Student: The target is an HTH arsR-type domain-containing protein from Pyrobaculum, possibly one domain of it: MPRSKVVLEFVRGRGCVRVSDVAEAFGISRPSAARHLRKLRDAGFLRMYALGPVAYYCIGQFMESMAKHPLWGRFIEAVRRRADGRPLASIRLSKLLRAVGIEPVAVNLMTAAQLLRQMFSRCERRGKTQVCLK

The starting design is a 67-residue minibinder: MDPSMNRFLKFIHEFAKKNGLNLEELVLQEFKDFPDRSEYKATIDKYELSFIAYKDGREIKEVKKLQ

This is the structural model for those sequences.
């Protein structure tokens, strides 16, 4: 059973984690991982953000914390580069995820969609592409 | 977090499961904020899914089959 301090350091290194990330990293049950993360949240070290059925536990604010994540940070930057004054060719979430090495499973597709929603106030279809505005 | 986006994603996920569609085919087409509502559109396979969430709690869901 890892100590909560070790779990906190793991979260700090990634910015945000899910319960399953902690369970996998430390070889513990999901209920045990959830208890560690809730304890750290209740103590004020983490913030919890719900994305439907999935919760992220983050060191700070969601977007700032996700920007520090090794993979989600790359996703955010890849989107910003594609949308920097240019239409996005397609907001096919699976293609964007694969480009940065994230498996396009349902939880990651939902996370990607929420990140896009947080990054832009508006995306509009223009023919085969989308134009996104902050 | 935007709860209307979560509701739209739930709608998409349920529709895809019910119809045996591959979520990897999902394309976000539009999302727009207005003072009174949020509007969303996405396509998956031959379908377009539309969702409007009003701030007063009303929802409008629409599915169109594309040719």

How does it sit?

Tutor: All structures and outcomes here are computed, not measured. The binder's N-terminus and first helix lie against target Leu51, Met110, Ala113 and Gln114. An acidic loop faces target Arg92 and Arg98, and the first strand makes backbone hydrogen bonds with target Ile91 and Cys123. Each design is compared with the baseline, the best so far.

Student: What does Leu28→Tyr do in the first strand?

Tutor: Predicted binding is much weaker. Leu28 pairs its backbone with target Ile91 and rests against Ala113. The variant cannot be placed reliably, perhaps because this space suits an aromatic ring poorly.

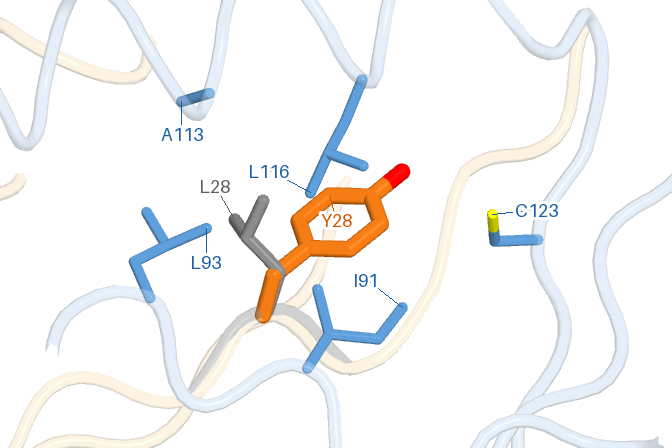
Leu28→Tyr overlaid on the baseline pose, with the old side chain gray, the new orange, and target residues including Ile91 and Ala113 blue. Only one of the repeated predictions is pictured each time, with dashes for its possible hydrogen bonds; the discussion ignores those that don't recur across predictions.

Student: And Asp2→Asn, near the N-terminus?

Tutor: It is predicted to weaken binding. Asparagine keeps the backbone hydrogen bond to target Gln114 and still touches Arg117, but loses the salt bridge to that arginine. The charge probably matters, though some strand contacts also disappear.

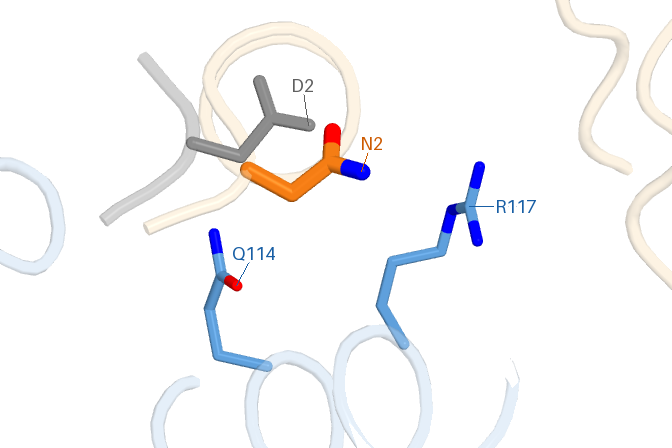
Asp2→Asn beside target Gln114 and Arg117.

Student: What about Leu9→Asn in the first helix?

Tutor: The modelled interaction gets far weaker. Leu9 covers target Met110 and Ala113, and with asparagine no dependable pose emerges. A polar amide is presumably a poor partner for that hydrophobic surface.

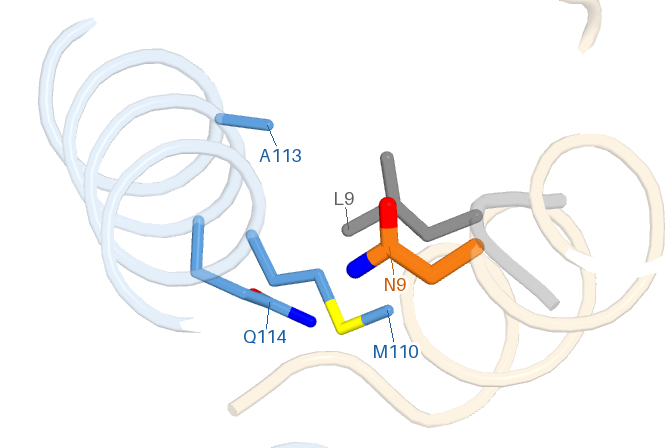
Leu9→Asn overlaid on the baseline pose near target Met110 and Ala113.

Student: How does Leu26→Phe fare in the loop?

Tutor: It is predicted to impair binding severely. Leu26 only grazes target Ile91, Arg92 and Leu93, yet the variant's placement is uncertain. Those light contacts don't explain so large a loss.

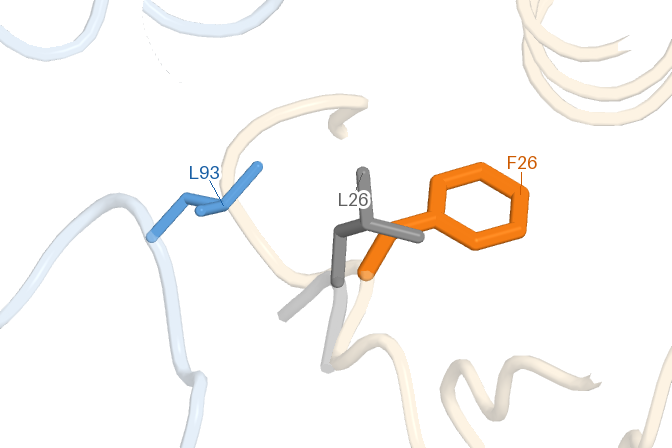
Leu26→Phe overlaid on the baseline pose near target Leu93.

Student: And Tyr40→Glu, on the second strand?

Tutor: Predicted binding is far weaker. Tyr40 hydrogen-bonds to target Arg117, while the variant has no trustworthy pose. Despite its complementary charge, glutamate may lack the ring's reach or its support for the binder's fold.

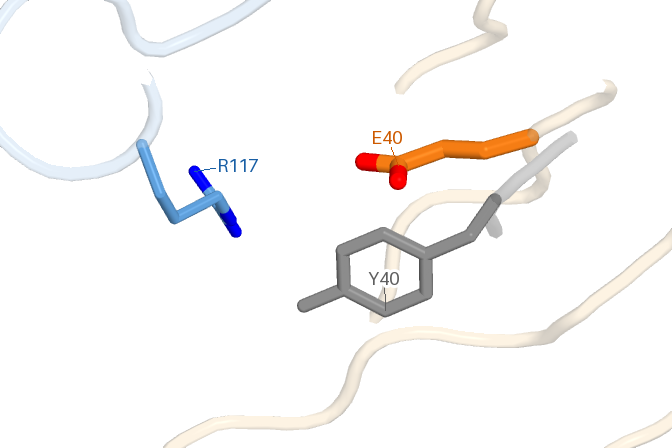
Tyr40→Glu overlaid on the baseline pose near target Arg117.

Student: What does Val27→Ile do in the first strand?

Tutor: Predicted binding is about the same, so valine stays. Isoleucine keeps the contact with target Arg92 and adds Ser90 and Ile91, without evident benefit.

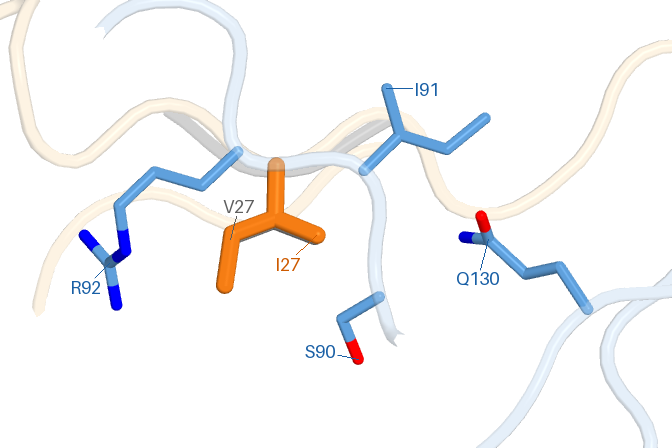
Val27→Ile beside target Ser90, Ile91 and Arg92.

Student: And Phe31→Glu, further along?

Tutor: The modelled interaction gets much weaker. Phe31 nestles against target Arg117 and the stretch from Phe120 to Cys123. The variant finds no reliable placement, suggesting that a carboxylate cannot replace the ring's broad packing.

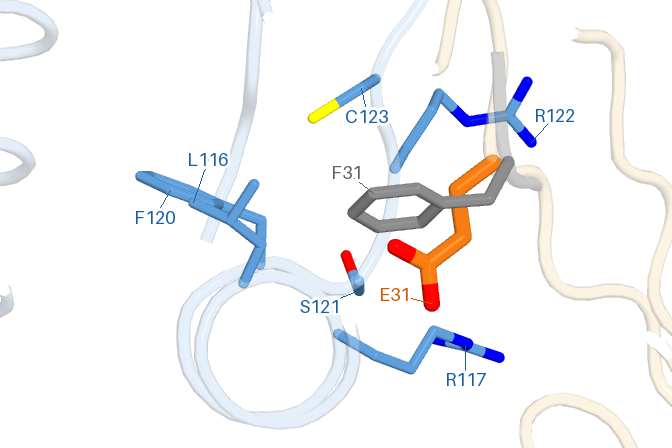
Phe31→Glu overlaid on the baseline pose near target Arg117, Phe120 and Cys123.

Student: What about Asn6→Met in the helix with Glu25→Gln in the loop?

Tutor: Together they are predicted to weaken binding. Methionine touches target Leu51 and Gln114 but gives up asparagine's hydrogen bonds to Gln114 and the Gly52 backbone. Gln25 loses the salt bridge to target Arg92. Either loss could be responsible.

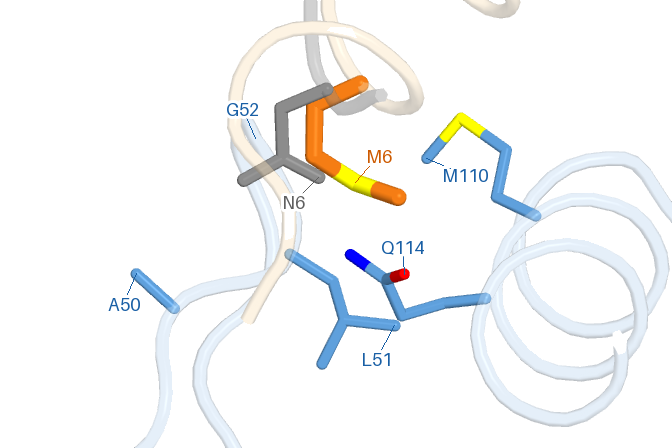
Asn6→Met beside target Leu51, Gly52 and Gln114.

Student: How does Gln29→Asp fare on the first strand?

Tutor: The modelled interaction is essentially unchanged, and glutamine stays. Packing against target Arg125 becomes a salt bridge, and the hydrogen bond to target Gln130 now comes from the binder's backbone. It looks like an even trade.

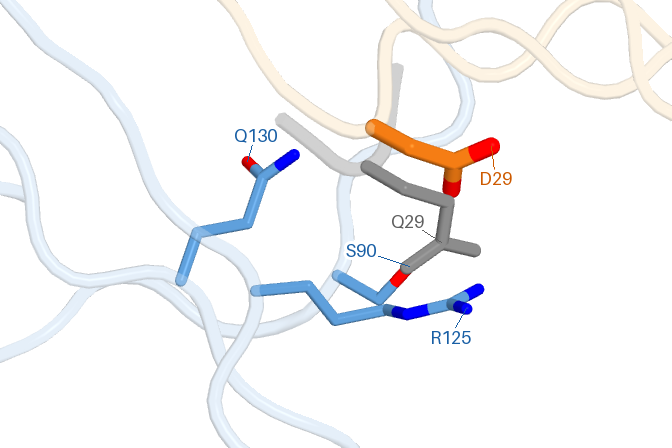
Gln29→Asp beside target Arg125 and Gln130.

Student: And Glu24→Arg in the loop?

Tutor: Predicted binding is weaker. The backbone hydrogen bond to target Ser94 survives, but the salt bridge with target Arg98 gives way to neighbouring positive charges, which probably repel. Binder Glu25 also loses its bridge to target Arg92.

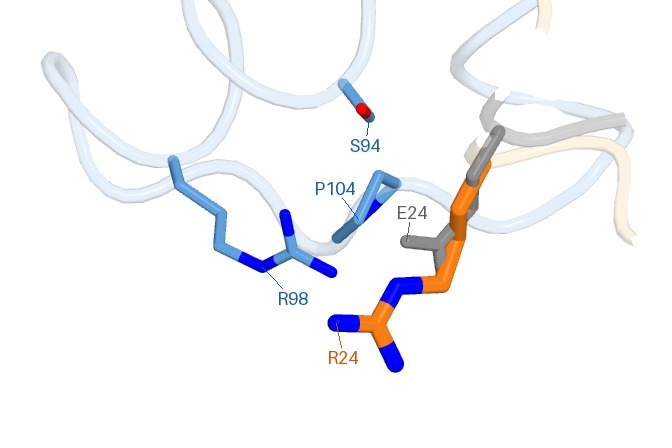
Glu24→Arg beside target Ser94, Arg98 and Pro104.

Student: What does Met1→Phe do?

Tutor: It is predicted to strengthen binding, and this design becomes the baseline. Like methionine, phenylalanine lies against target Tyr49, Leu51, Phe62 and Gln114, and its backbone adds a hydrogen bond to Gln118. A rigid ring plausibly suits this partly aromatic patch better than a flexible chain.

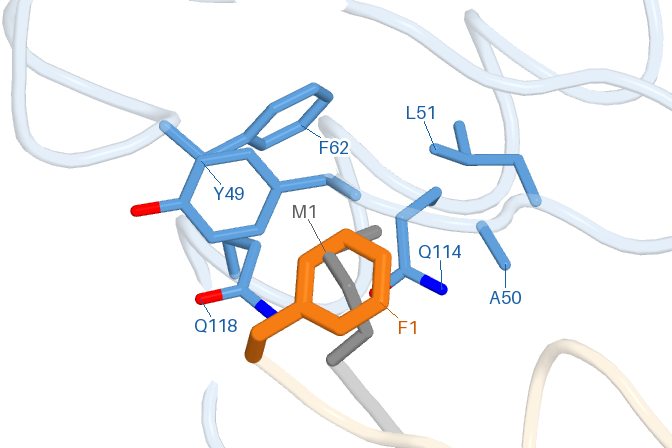
Met1→Phe beside target Tyr49, Leu51, Phe62 and Gln118.

Student: What about Glu24→Asp with Glu48→Lys?

Tutor: The modelled interaction gets far weaker. Asp24 keeps the salt bridge to target Arg98 but loses contact with Pro104. On the binder's third strand, Lys48 forfeits the bridge to target Arg125. The charge reversal is a likely cause, but the mutations aren't separated.

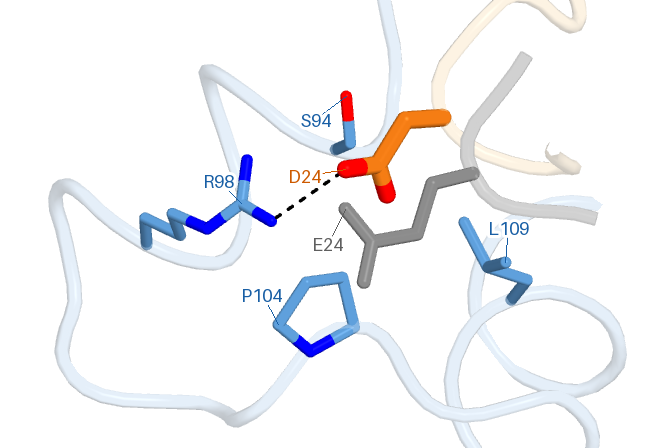
Glu24→Asp beside target Ser94, Arg98 and Pro104.

Student: And Glu30→Ile with Phe31→Tyr?

Tutor: This pair is predicted to impair binding. Position 30 leaves target Glu124 and Arg125 for Leu88, Ala89 and Phe120. Tyr31 gains hydrogen bonds to target Arg117, Phe120 and Ser121 but loses the backbone pairing with Cys123. The strand seems to shift, and either mutation could drive that.

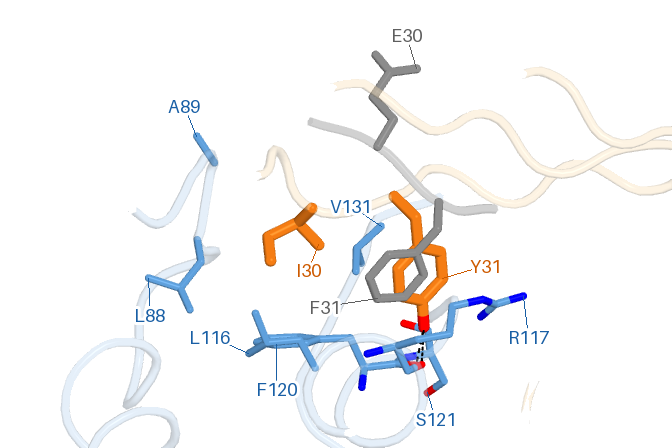
Glu30→Ile and Phe31→Tyr among target Leu88, Ala89, Arg117 and Phe120.

Student: How does Val27→Glu fare?

Tutor: Predicted binding is weaker. Glutamate still touches target Arg92 and gains a hydrogen bond to Ser90 and a salt bridge with Arg125. However, binder Glu25, Gln29 and Glu30 lose hydrogen bonds to the target, so the gains may come at their expense.

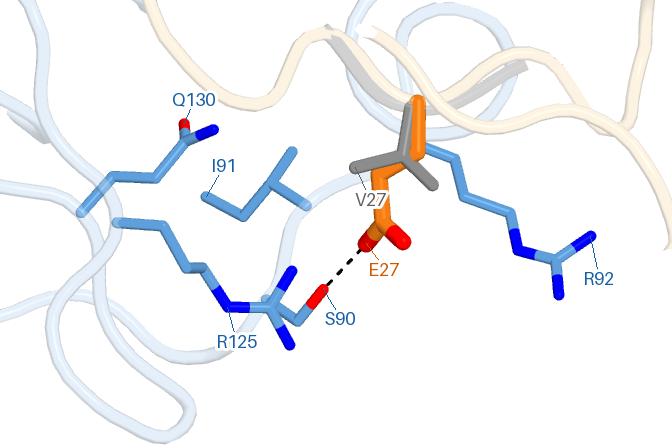
Val27→Glu beside target Ser90, Arg92 and Arg125.

Student: And Phe31→Trp?

Tutor: The modelled interaction gets much stronger, and Trp31 joins Phe1 in the baseline. Tryptophan preserves the backbone pairing with target Cys123, newly reaches Ile91 and Leu116, and hydrogen-bonds to the Phe120 backbone. The larger ring appears to fill the site more completely while offering a hydrogen-bond donor that phenylalanine's ring lacks.

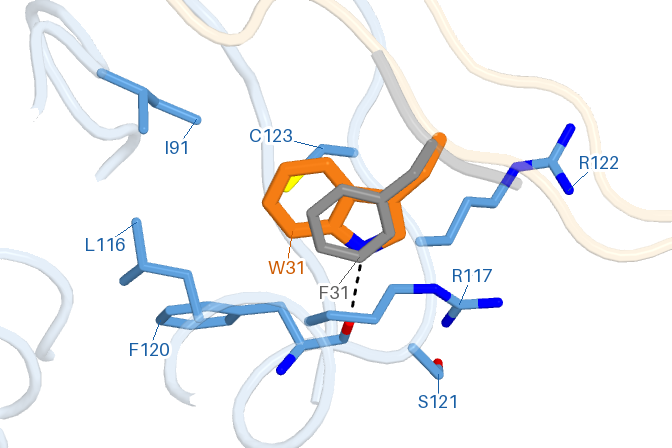
Phe31→Trp among target Ile91, Leu116, Phe120 and Cys123.

Student: What about Leu28→Phe with Glu30→Leu?

Tutor: They are predicted to weaken binding greatly. Phe28 keeps its backbone pairing with target Ile91 but no longer packs against it. Leu30 moves from target Glu124 and Arg125 to Leu88, Ala89 and Val131. That echoes Ile30, hinting that a hydrophobic residue here redirects the strand, though the ring at 28 may also contribute.

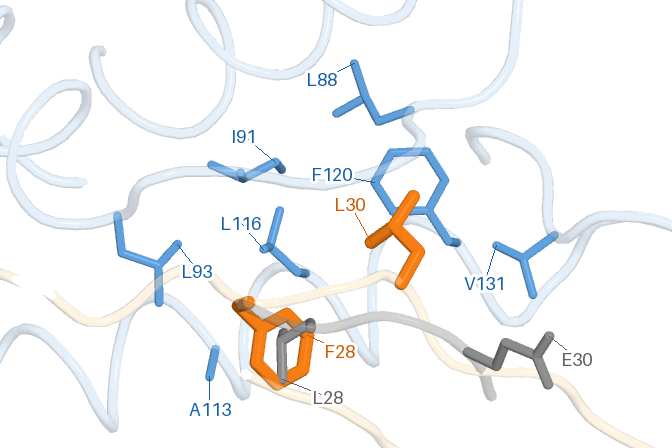
Leu28→Phe and Glu30→Leu among target Leu88, Ile91, Leu93 and Val131.

Student: And Asn6→Gln with Lys10→Ile, both in the first helix?

Tutor: Predicted binding is stronger, and both enter the baseline. Asn6, which by now hydrogen-bonds to the backbone of target Ala50, becomes a glutamine that touches target Leu51 and hydrogen-bonds to Gln114. Lys10 has no stable target contact, while Ile10 just brushes target Gly52. Glutamine's longer polar reach may help, but neither mutation can take sole credit.

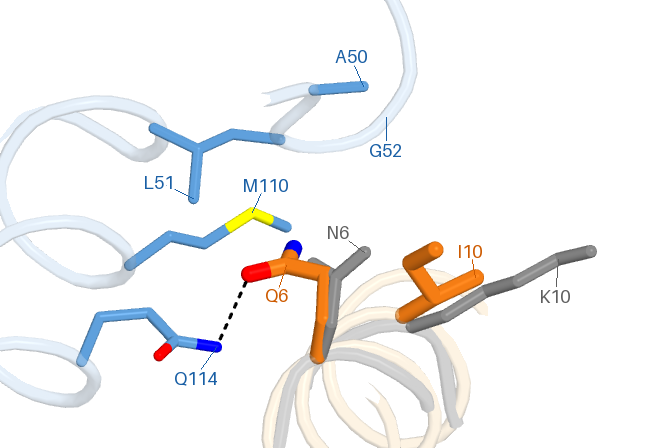
Asn6→Gln and Lys10→Ile near target Leu51, Gly52 and Gln114.

Student: What do Asp2→Lys and Glu24→Asn do together?

Tutor: They are predicted to impair binding sharply. The original acids form salt bridges with target Arg117 and Arg98, respectively, and the variant cannot be positioned with confidence. Removing both charges and putting lysine near an arginine probably spoils the electrostatic match.

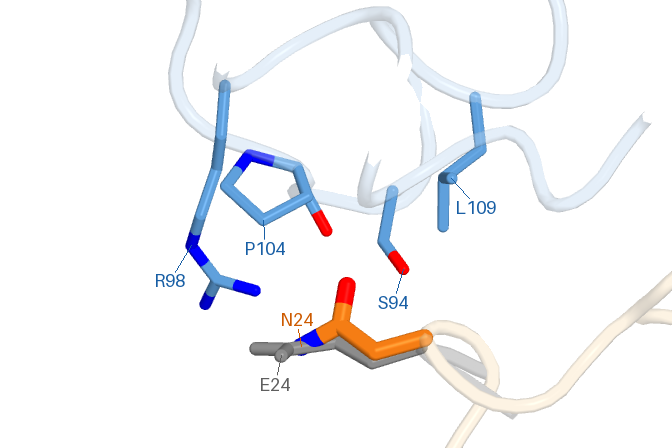
Glu24→Asn overlaid on the baseline pose near target Ser94 and Arg98.

Student: And Leu26→Arg?

Tutor: The modelled interaction gets far weaker. In this baseline Leu26 rests against target Leu93, whereas arginine leaves the pose uncertain. Taken with Phe26, this suggests little room for larger side chains, possibly because of the binder's own packing.

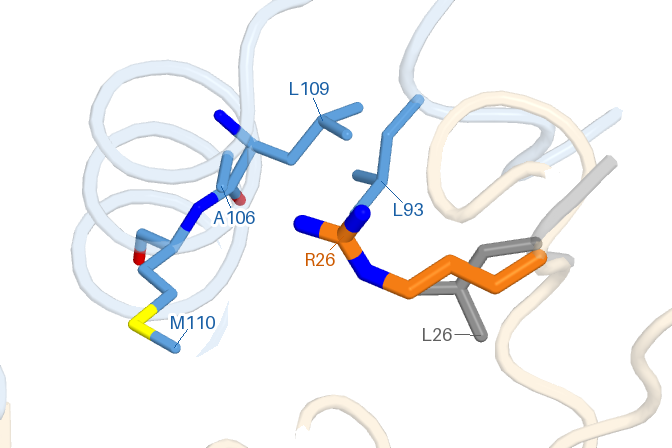
Leu26→Arg overlaid on the baseline pose near target Leu93 and Leu109.

Student: Which design comes out best overall?

Tutor: The one carrying Met1→Phe, Asn6→Gln, Lys10→Ile and Phe31→Trp. Its predicted binding is much stronger than the starting design's, and its interface is modelled confidently. Its sequence is: FDPSMQRFLIFIHEFAKKNGLNLEELVLQEWKDFPDRSEYKATIDKYELSFIAYKDGREIKEVKKLQ

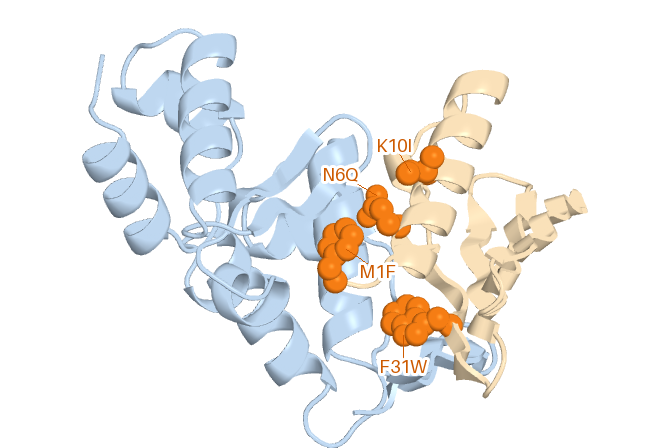
The final complex, with the target pale blue, the binder pale orange, and side chains that differ from the start as orange spheres.

Student: So what does this target want from a binder?

Tutor: The predictions favor aromatic anchors at binder positions 1 and 31: phenylalanine against target Tyr49, Leu51 and Phe62, and especially tryptophan reaching target Ile91 and Leu116. They favor leucines at 9, 26 and 28, and a strand that keeps its backbone pairing with target Ile91 and Cys123. Glutamine at 6 and isoleucine at 10 are supported as a pair.

Around that core, they favor partners for the target's arginines: binder Asp2 and Tyr40 for Arg117, and binder Glu24 for Arg98. Glutamates at 25, 30 and 48 also look worth keeping, though that evidence comes from paired mutations. Isoleucine at 27 and aspartate at 29 are tolerated.

They argue against bulkier residues at 26 and 28, a small polar residue at 9, an acid at 27 or 31, positive charges facing the arginines, and new contacts that pull the strand away from its existing partners.